Substitutions in a nanobody against a Pandoraea head-tail joining protein

The target was a head-tail joining protein from Pandoraea, possibly a single domain of it, and the binder was a nanobody (VHH). All structures were computed, and effects on binding were judged by how a model scored the interface, with nothing measured experimentally.

Target sequence: MPLDPSRFFEAFARHGLLDEAVVTLAGNVQPLEPVQVRFWQPDQPILGGKVIATSYGMEFQTADLPGLAKGAKVVIAGVTYTVARVPTKIDNGFFSHADLQK

Starting nanobody: QVQLQESGGGLVQAGDSLRLSCTTSGSLSSILITGWFRQAPGEEREFGASIFSDGDTDYADSVKGRFTISRDNAKNTVYLQMNSLKAEDTAVYYCAAGSLSDDRSGGIFIYWGQGTQVTVSS

Predicted complex (target, then binder):
Amino acid sequence: MPLDPSRFFEAFARHGLLDEAVVTLAGNVQPLEPVQVRFWQPDQPILGGKVIATSYGMEFQTADLPGLAKGAKVVIAGVTYTVARVPTKIDNGFFSHADLQK
Amino acid sequence: QVQLQESGGGLVQAGDSLRLSCTTSGSLSSILITGWFRQAPGEEREFGASIFSDGDTDYADSVKGRFTISRDNAKNTVYLQMNSLKAEDTAVYYCAAGSLSDDRSGGIFIYWGQGTQVTVSS
């Protein structure tokens, strides 16, 4: 049975290794409370440097944004993105991966 | 790829001490945090302790003052010193390690050991 790694995610946030995202879910007008995400943008290395990112994206704890769907708005560092397609669950469902579009 | 190997579990009496070890191997330069989680029979899994690469430590309230996490970088080993053990500390203890790809890009990777049993009898 997989173990919940949320305390490690929190440690990454405390050490400044994550970005703050303000999310408004699809169909909603009010944003959620800010959450921490691992954000990447074009021409940034991902997957341990094995792949260069060609689009925007974010990884986040699934429990932090359980209703995230295509069309949601995500603000990071003052820039608004739209969730481009259904997020993908990874790592036994504890983390999720969302593609973002400017 | 990172592999974790736990050791040091066993059966002890209440009030005893026990030291768990977690040795990491593989792609070690990217590991930022190592720690211990535990699961008692019939209970939810819970965080025990962690140590970040800069030496910053974190403990669950239930173990503060009794457990100490430490690291020997030369041996790639993290230790959990468990003092004043109680029956409620009985659990399977899992070592875990966390990394981020290249410090600057996406990908959060968590690696888990298979666990070691700690049993504390009254």

Residues are numbered sequentially along each chain, without an antibody numbering scheme.

The starting design sat against a target helix and the neighboring strands. Binder I33, F37, S50, A96 and I110 surrounded target F8, while binder L32, I33, F52 and L100 covered target F12. In CDR2, D54 hydrogen-bonded to target H15 and D58 formed a salt bridge with target R7. CDR3 reached across to the strands, where G107 and I108 made backbone hydrogen bonds to target E59. Framework residues R45, Y94 and W112 packed against target L3.

All substitutions were in the nanobody. Each mutant was made from and compared with the reference, meaning the best design up to that point, initially the starting design.

Mutant 1. S105L replaced a CDR3 serine that only grazed target I46. Predicted affinity was essentially unchanged, and the reference was kept. The leucine did pack against I46, but this added hydrophobic contact apparently brought no net benefit.

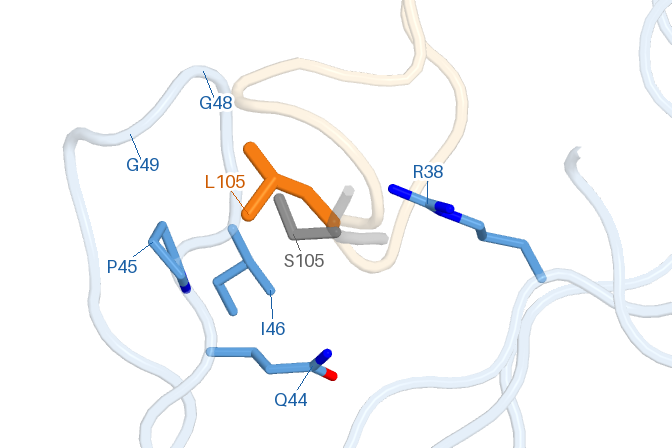
S105L near target R38, Q44 and I46, with the old side chain gray, the new one orange and target residues blue. Throughout, dashed lines are the polar contacts of just the one model drawn; the text counts only contacts that most of the models share.

Mutant 2. S105G removed the side chain of the same serine beside target I46. This mutant ranked better and became the reference. G105 had no steady target contact, although framework F37 gained packing against target P5. Since leucine had been neutral here, the benefit may have come from glycine's backbone freedom, which could help CDR3 settle.

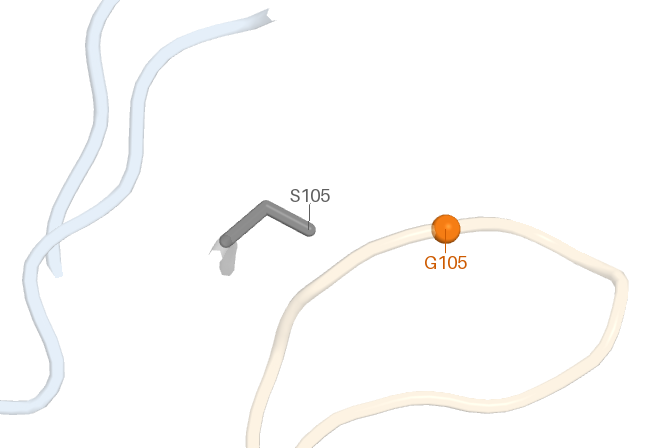
S105G, with the previous binder overlaid on the new pose and no target residue close enough to draw.

Mutant 3. D58T+I108G changed the CDR2 aspartate paired with target R7 and the CDR3 isoleucine that packed against target F9, R38, E59 and F95. The pair was predicted to weaken binding greatly and was discarded. The model could not place the nanobody with confidence. Losing either a salt bridge or a well-packed side chain could be costly, and this mutant did not separate the two.

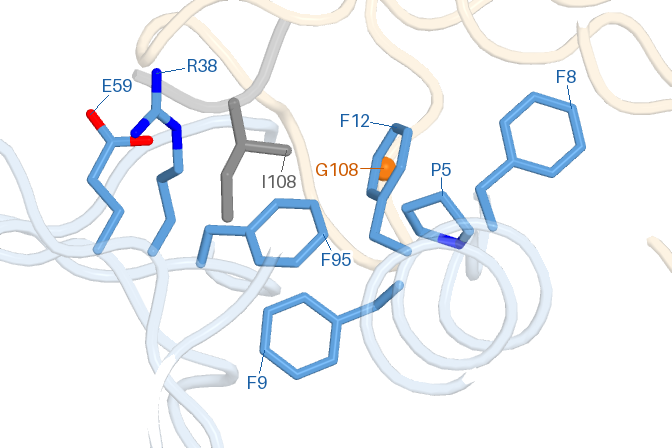
I108G overlaid on the reference pose, among target F9, R38, E59 and F95.

Mutant 4. G35T+G98V added side chains to two glycines: G35 in CDR1 lightly touched target F8, and G98 in CDR3 lightly touched target F8 and F12. The result was far inferior by the score, and the reference stood. No reliable pose emerged. One or both branched side chains may have filled space needed by the target's aromatic rings.

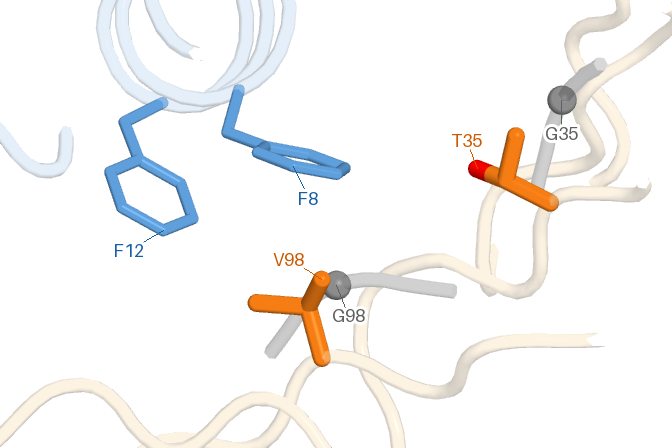
G35T and G98V beside target F8 and F12.

Mutant 5. A97S+G98N put polar residues at the base of CDR3, where A97 had brushed target F8 and G98 had brushed target F8 and F12. Predicted affinity decreased sharply, so neither was kept. The binding mode was left uncertain. Crowding at position 98 would fit both this mutant and the previous one, though an accompanying substitution could have contributed each time.

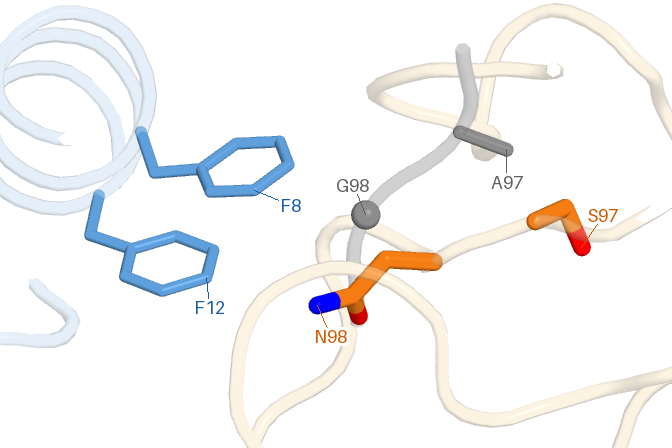
A97S and G98N beside target F8 and F12.

Mutant 6. D58R reversed the charge of the CDR2 residue that formed the salt bridge with target R7. It ranked far worse and was rejected. The model found no convincing arrangement of the complex. An arginine here would face target R7, with R14 nearby, probably turning attraction into repulsion.

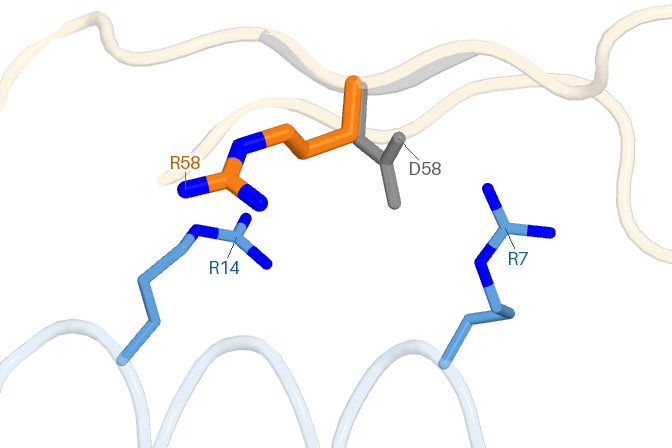
D58R overlaid on the reference pose, with target R7 and R14.

Mutant 7. S50Q lengthened a CDR2 serine that made only slight contact with target F8 in the reference. The mutant was predicted to bind much worse, leaving the reference in place. Its pose could not be assigned with confidence. Glutamine was probably too large for the space against the helix, so a light contact need not mean spare room.

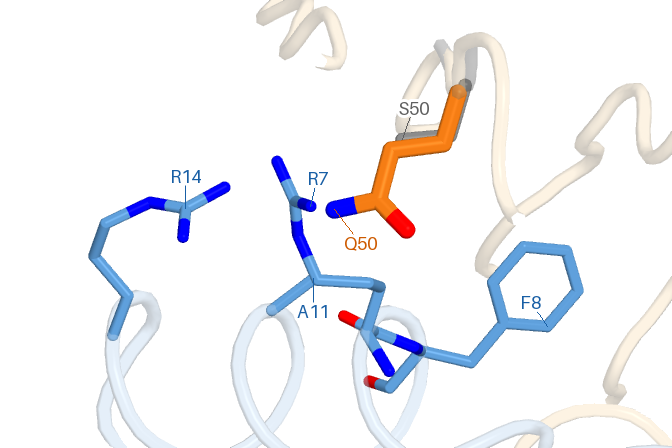
S50Q overlaid on the reference pose, near target R7, F8, A11 and R14.

Mutant 8. I108L exchanged one isomer for another at the CDR3 position that packed against target F9, R38, E59 and F95. Predicted affinity decreased, and isoleucine stayed. Leucine preserved the backbone hydrogen bond to E59 and the packing on F9 and F95, but traded packing on R38 and E59 for target F12. The site seemed to select for shape as well as hydrophobicity.

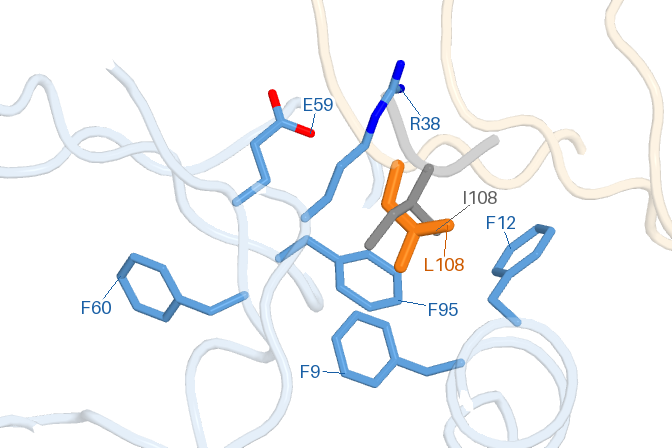
I108L among target F9, F12, R38, E59 and F95.

Mutant 9. S50I+F52T altered two CDR2 residues: S50, at the edge of target F8, and F52, which lay against target A11, F12, H15 and L17. The combination was far inferior by the score and was dropped. No dependable pose was obtained. Added bulk at position 50, lost coverage of the helix at position 52, or both could have been responsible.

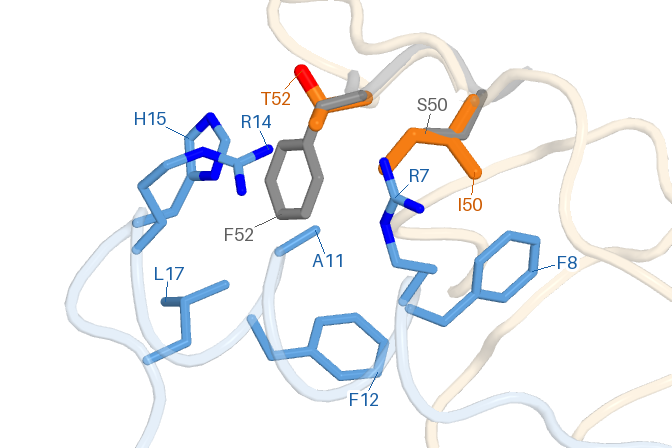
S50I and F52T overlaid on the reference pose, with target F8, A11, F12, H15 and L17.

Mutant 10. D58S put a small, neutral side chain in place of the CDR2 aspartate paired with target R7. It was predicted to weaken binding and was not retained. The nanobody adopted a different pose, with S58 only skimming target M1, P2 and L3. Together with the other substitutions at position 58, this suggested that the negative charge helped orient the nanobody on the helix.

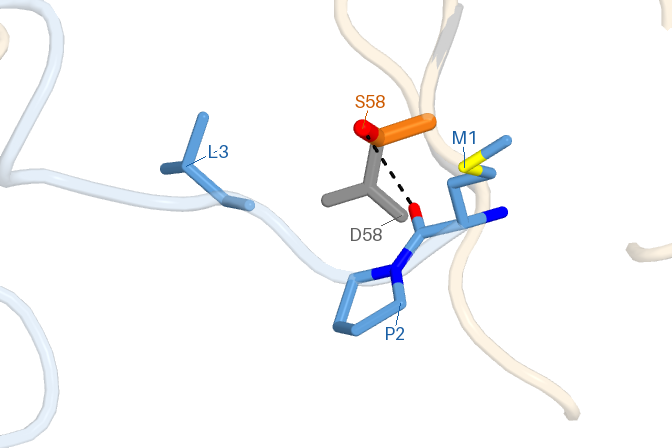
D58S near target M1, P2 and L3, with the previous binder overlaid on the new pose.

Mutant 11. F52T, this time alone, replaced the CDR2 ring that covered target A11, F12, H15 and L17. The mutant ranked far worse, and the reference was unchanged. Its placement on the target was uncertain. Threonine was probably too short and polar for this patch. F52T could therefore account for the result of mutant 9, leaving the effect of S50I unknown.

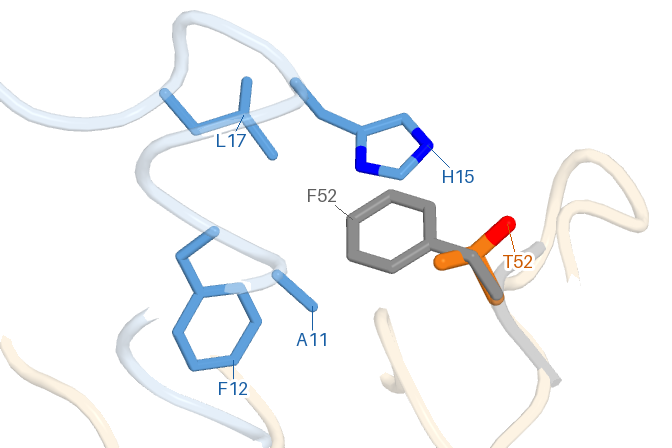
F52T overlaid on the reference pose, with target A11, F12, H15 and L17.

Mutant 12. A97K+I110P changed both ends of CDR3, where A97 had lightly touched target F8 and I110 had packed against target P5 and F8. Predicted affinity decreased steeply, and both were set aside. The model did not settle on a pose. Lysine may have brought bulk and charge into a tight hydrophobic region, or proline may have distorted the backbone and reduced packing.

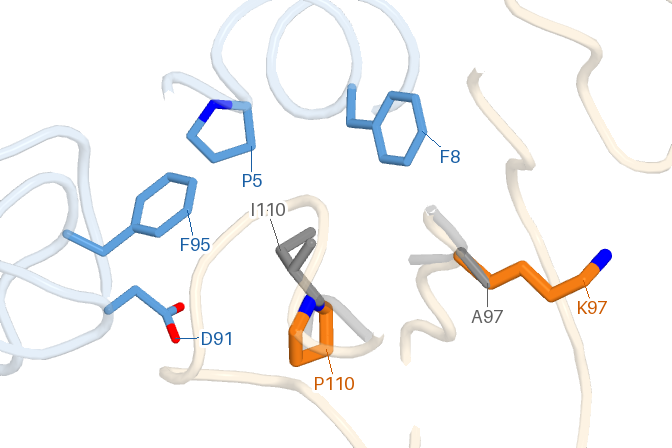
A97K and I110P overlaid on the reference pose, with target P5, F8, D91 and F95.

Mutant 13. I108D introduced a negative charge at the CDR3 position nestled among target F9, R38, E59 and F95. It was inferior by the score and was not carried forward. D108 lost those contacts and lay against target D91, hydrogen-bonding to its backbone but bringing two like charges together. Binder R104 gained packing on target W40, and binder F109 packed on target F9 and made a backbone hydrogen bond to D91. These new contacts apparently did not make up for the lost hydrophobic anchor.

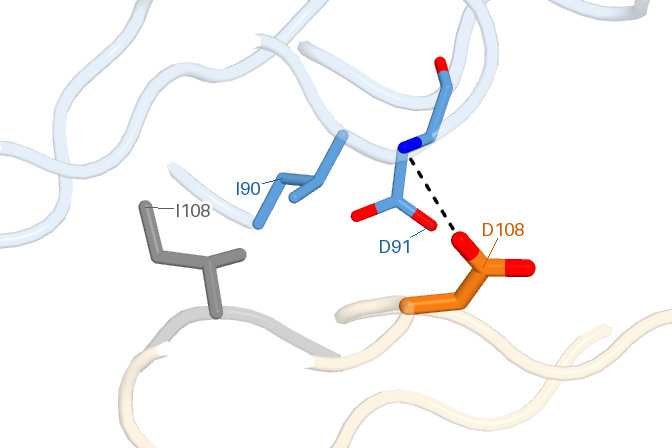
I108D beside target I90 and D91, with the previous binder overlaid on the new pose.

Mutant 14. F52M substituted a flexible, sulfur-containing chain for the CDR2 ring on target A11, F12, H15 and L17. It was predicted to strengthen binding and became the reference. M52 packed only against H15, but binder D58 gained a salt bridge with target R14, and framework R45 packed against target M1. Unlike threonine, methionine is long and nonpolar, and it may have covered enough of the helix while letting neighboring residues fit more closely.

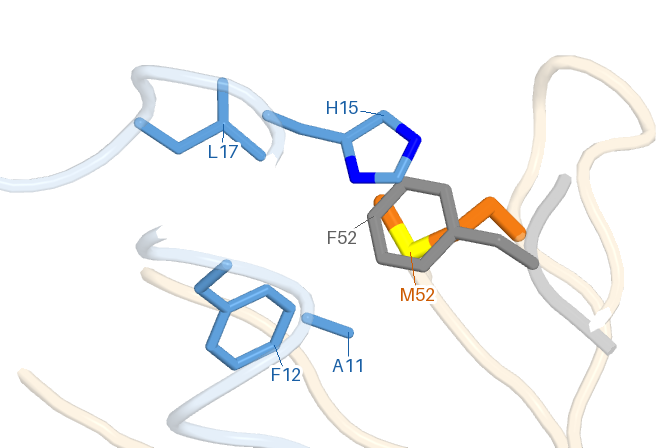
F52M beside target A11, F12, H15 and L17.

Mutant 15. Y59D+S101F changed a CDR2 tyrosine that grazed target R7 and a CDR3 serine that grazed target I46 and L47. The mutant was predicted to bind worse, so the reference was retained. D59 still hardly touched R7 and formed no salt bridge. F101 packed against I46 and L47, and binder G107 gained a backbone hydrogen bond to target R38. The contacts did not explain the decline, and neither substitution could be singled out.

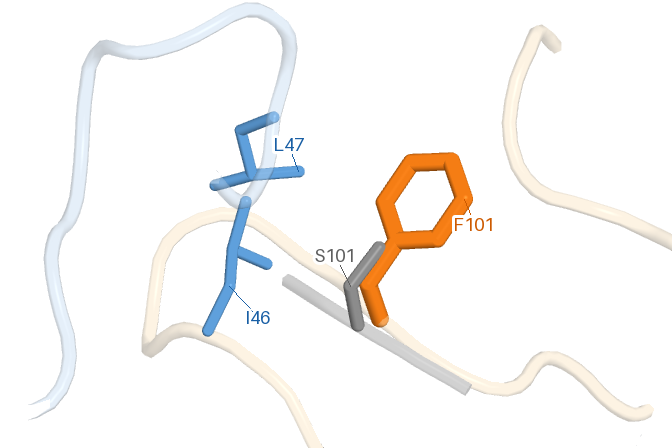
S101F beside target I46 and L47.

Mutant 16. D103N neutralized a CDR3 aspartate that had only marginal contact with target L47 and V51. It ranked much worse and was discarded. N103 had no steady target contact, and framework F37, Y94 and R45 lost their packing on target P5, L3 and P2, respectively. Local contacts did not explain so large an effect, but the aspartate may have supported the loop's conformation.

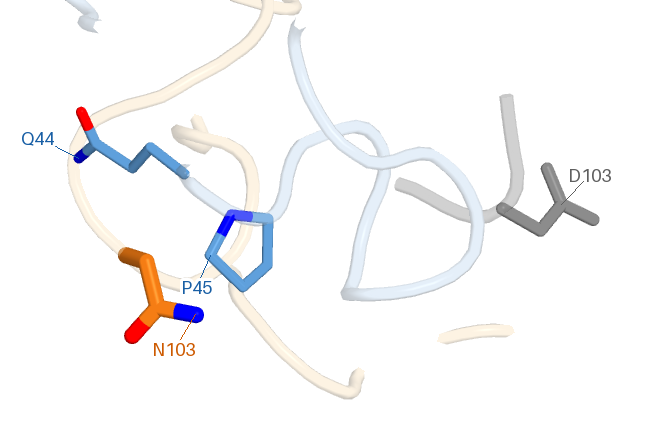
D103N near target Q44 and P45, with the previous binder overlaid on the new pose.

Mutant 17. D56T+G106L replaced a CDR2 aspartate that packed on and hydrogen-bonded to target H15, and a CDR3 glycine that lightly touched target R38, W40 and I46. Predicted affinity increased, and this mutant became the reference. T56 preserved both interactions with H15, while L106 packed against target W40, Q44 and I46. Covering this largely hydrophobic strand surface was a plausible source of the gain, although neither substitution was tested alone.

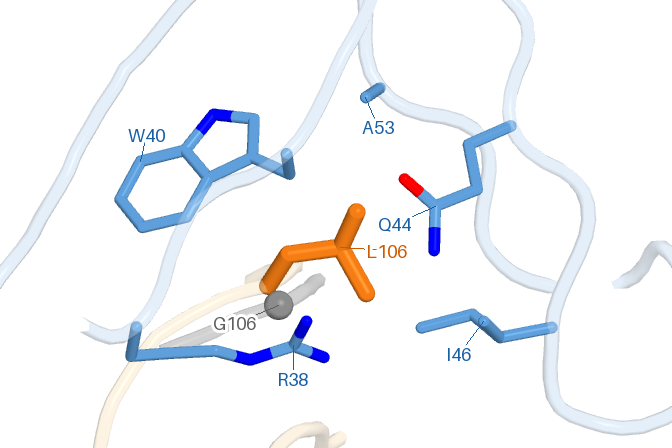
G106L among target R38, W40, Q44, I46 and A53.

Mutant 18. I33S shortened a CDR1 isoleucine that packed against target F8 and F12. It was predicted to bind worse and was not adopted. S33 kept contact with F8 but lost F12, which binder M52 now touched. A small polar side chain was probably a poor replacement for a hydrophobic one spanning both rings.

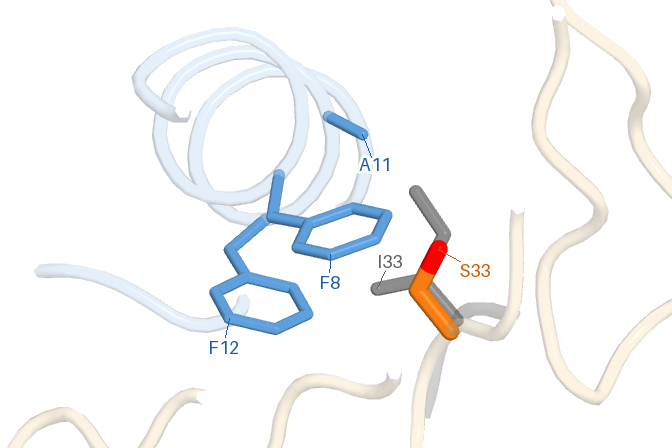
I33S beside target F8, A11 and F12.

The best design overall was mutant 17, carrying F52M+D56T+S105G+G106L. It ranked far better than the starting design, and its interface was predicted with confidence.

Final nanobody: QVQLQESGGGLVQAGDSLRLSCTTSGSLSSILITGWFRQAPGEEREFGASIMSDGTTDYADSVKGRFTISRDNAKNTVYLQMNSLKAEDTAVYYCAAGSLSDDRGLGIFIYWGQGTQVTVSS

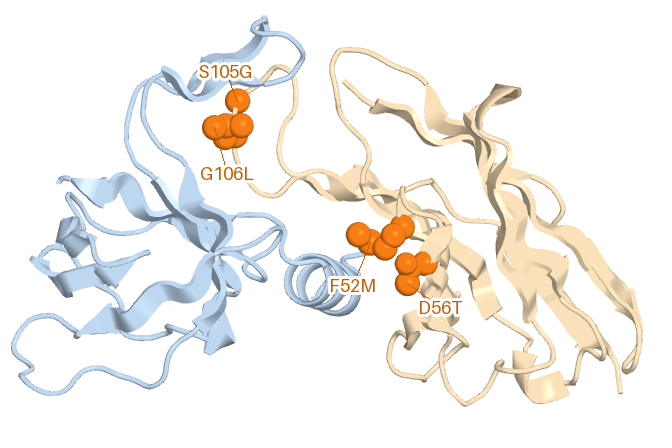
The final complex, with the target pale blue, the binder pale orange and side chains that differ from the start shown as orange spheres.

Against this target, the predictions favored close hydrophobic packing around helix residues F8 and F12, supplied by binder L32, I33, F37, A96, L100 and I110. Binder position 108 did best with isoleucine, set among target F9, R38, E59 and F95. On the helix's polar side, the preferred arrangement had binder D58 paired with target R7 and R14, and binder D54 and T56 hydrogen-bonded to target H15. Position 52 suited a sizeable nonpolar residue, with methionine ahead of phenylalanine.

In CDR3, the predictions favored aspartate at 103 and glycine at 105. Leucine at 106, introduced together with T56, covered target W40, Q44 and I46. Framework R45, Y94 and W112 completed the interface along the target's N-terminal segment.

The predictions argued against removing or reversing the charge at binder position 58, neutralizing D103, and placing short polar residues at 33, 52 or 108. They also disfavored added bulk close to target F8, most directly at binder position 50 and, on evidence from paired substitutions only, at 35, 97 and 98.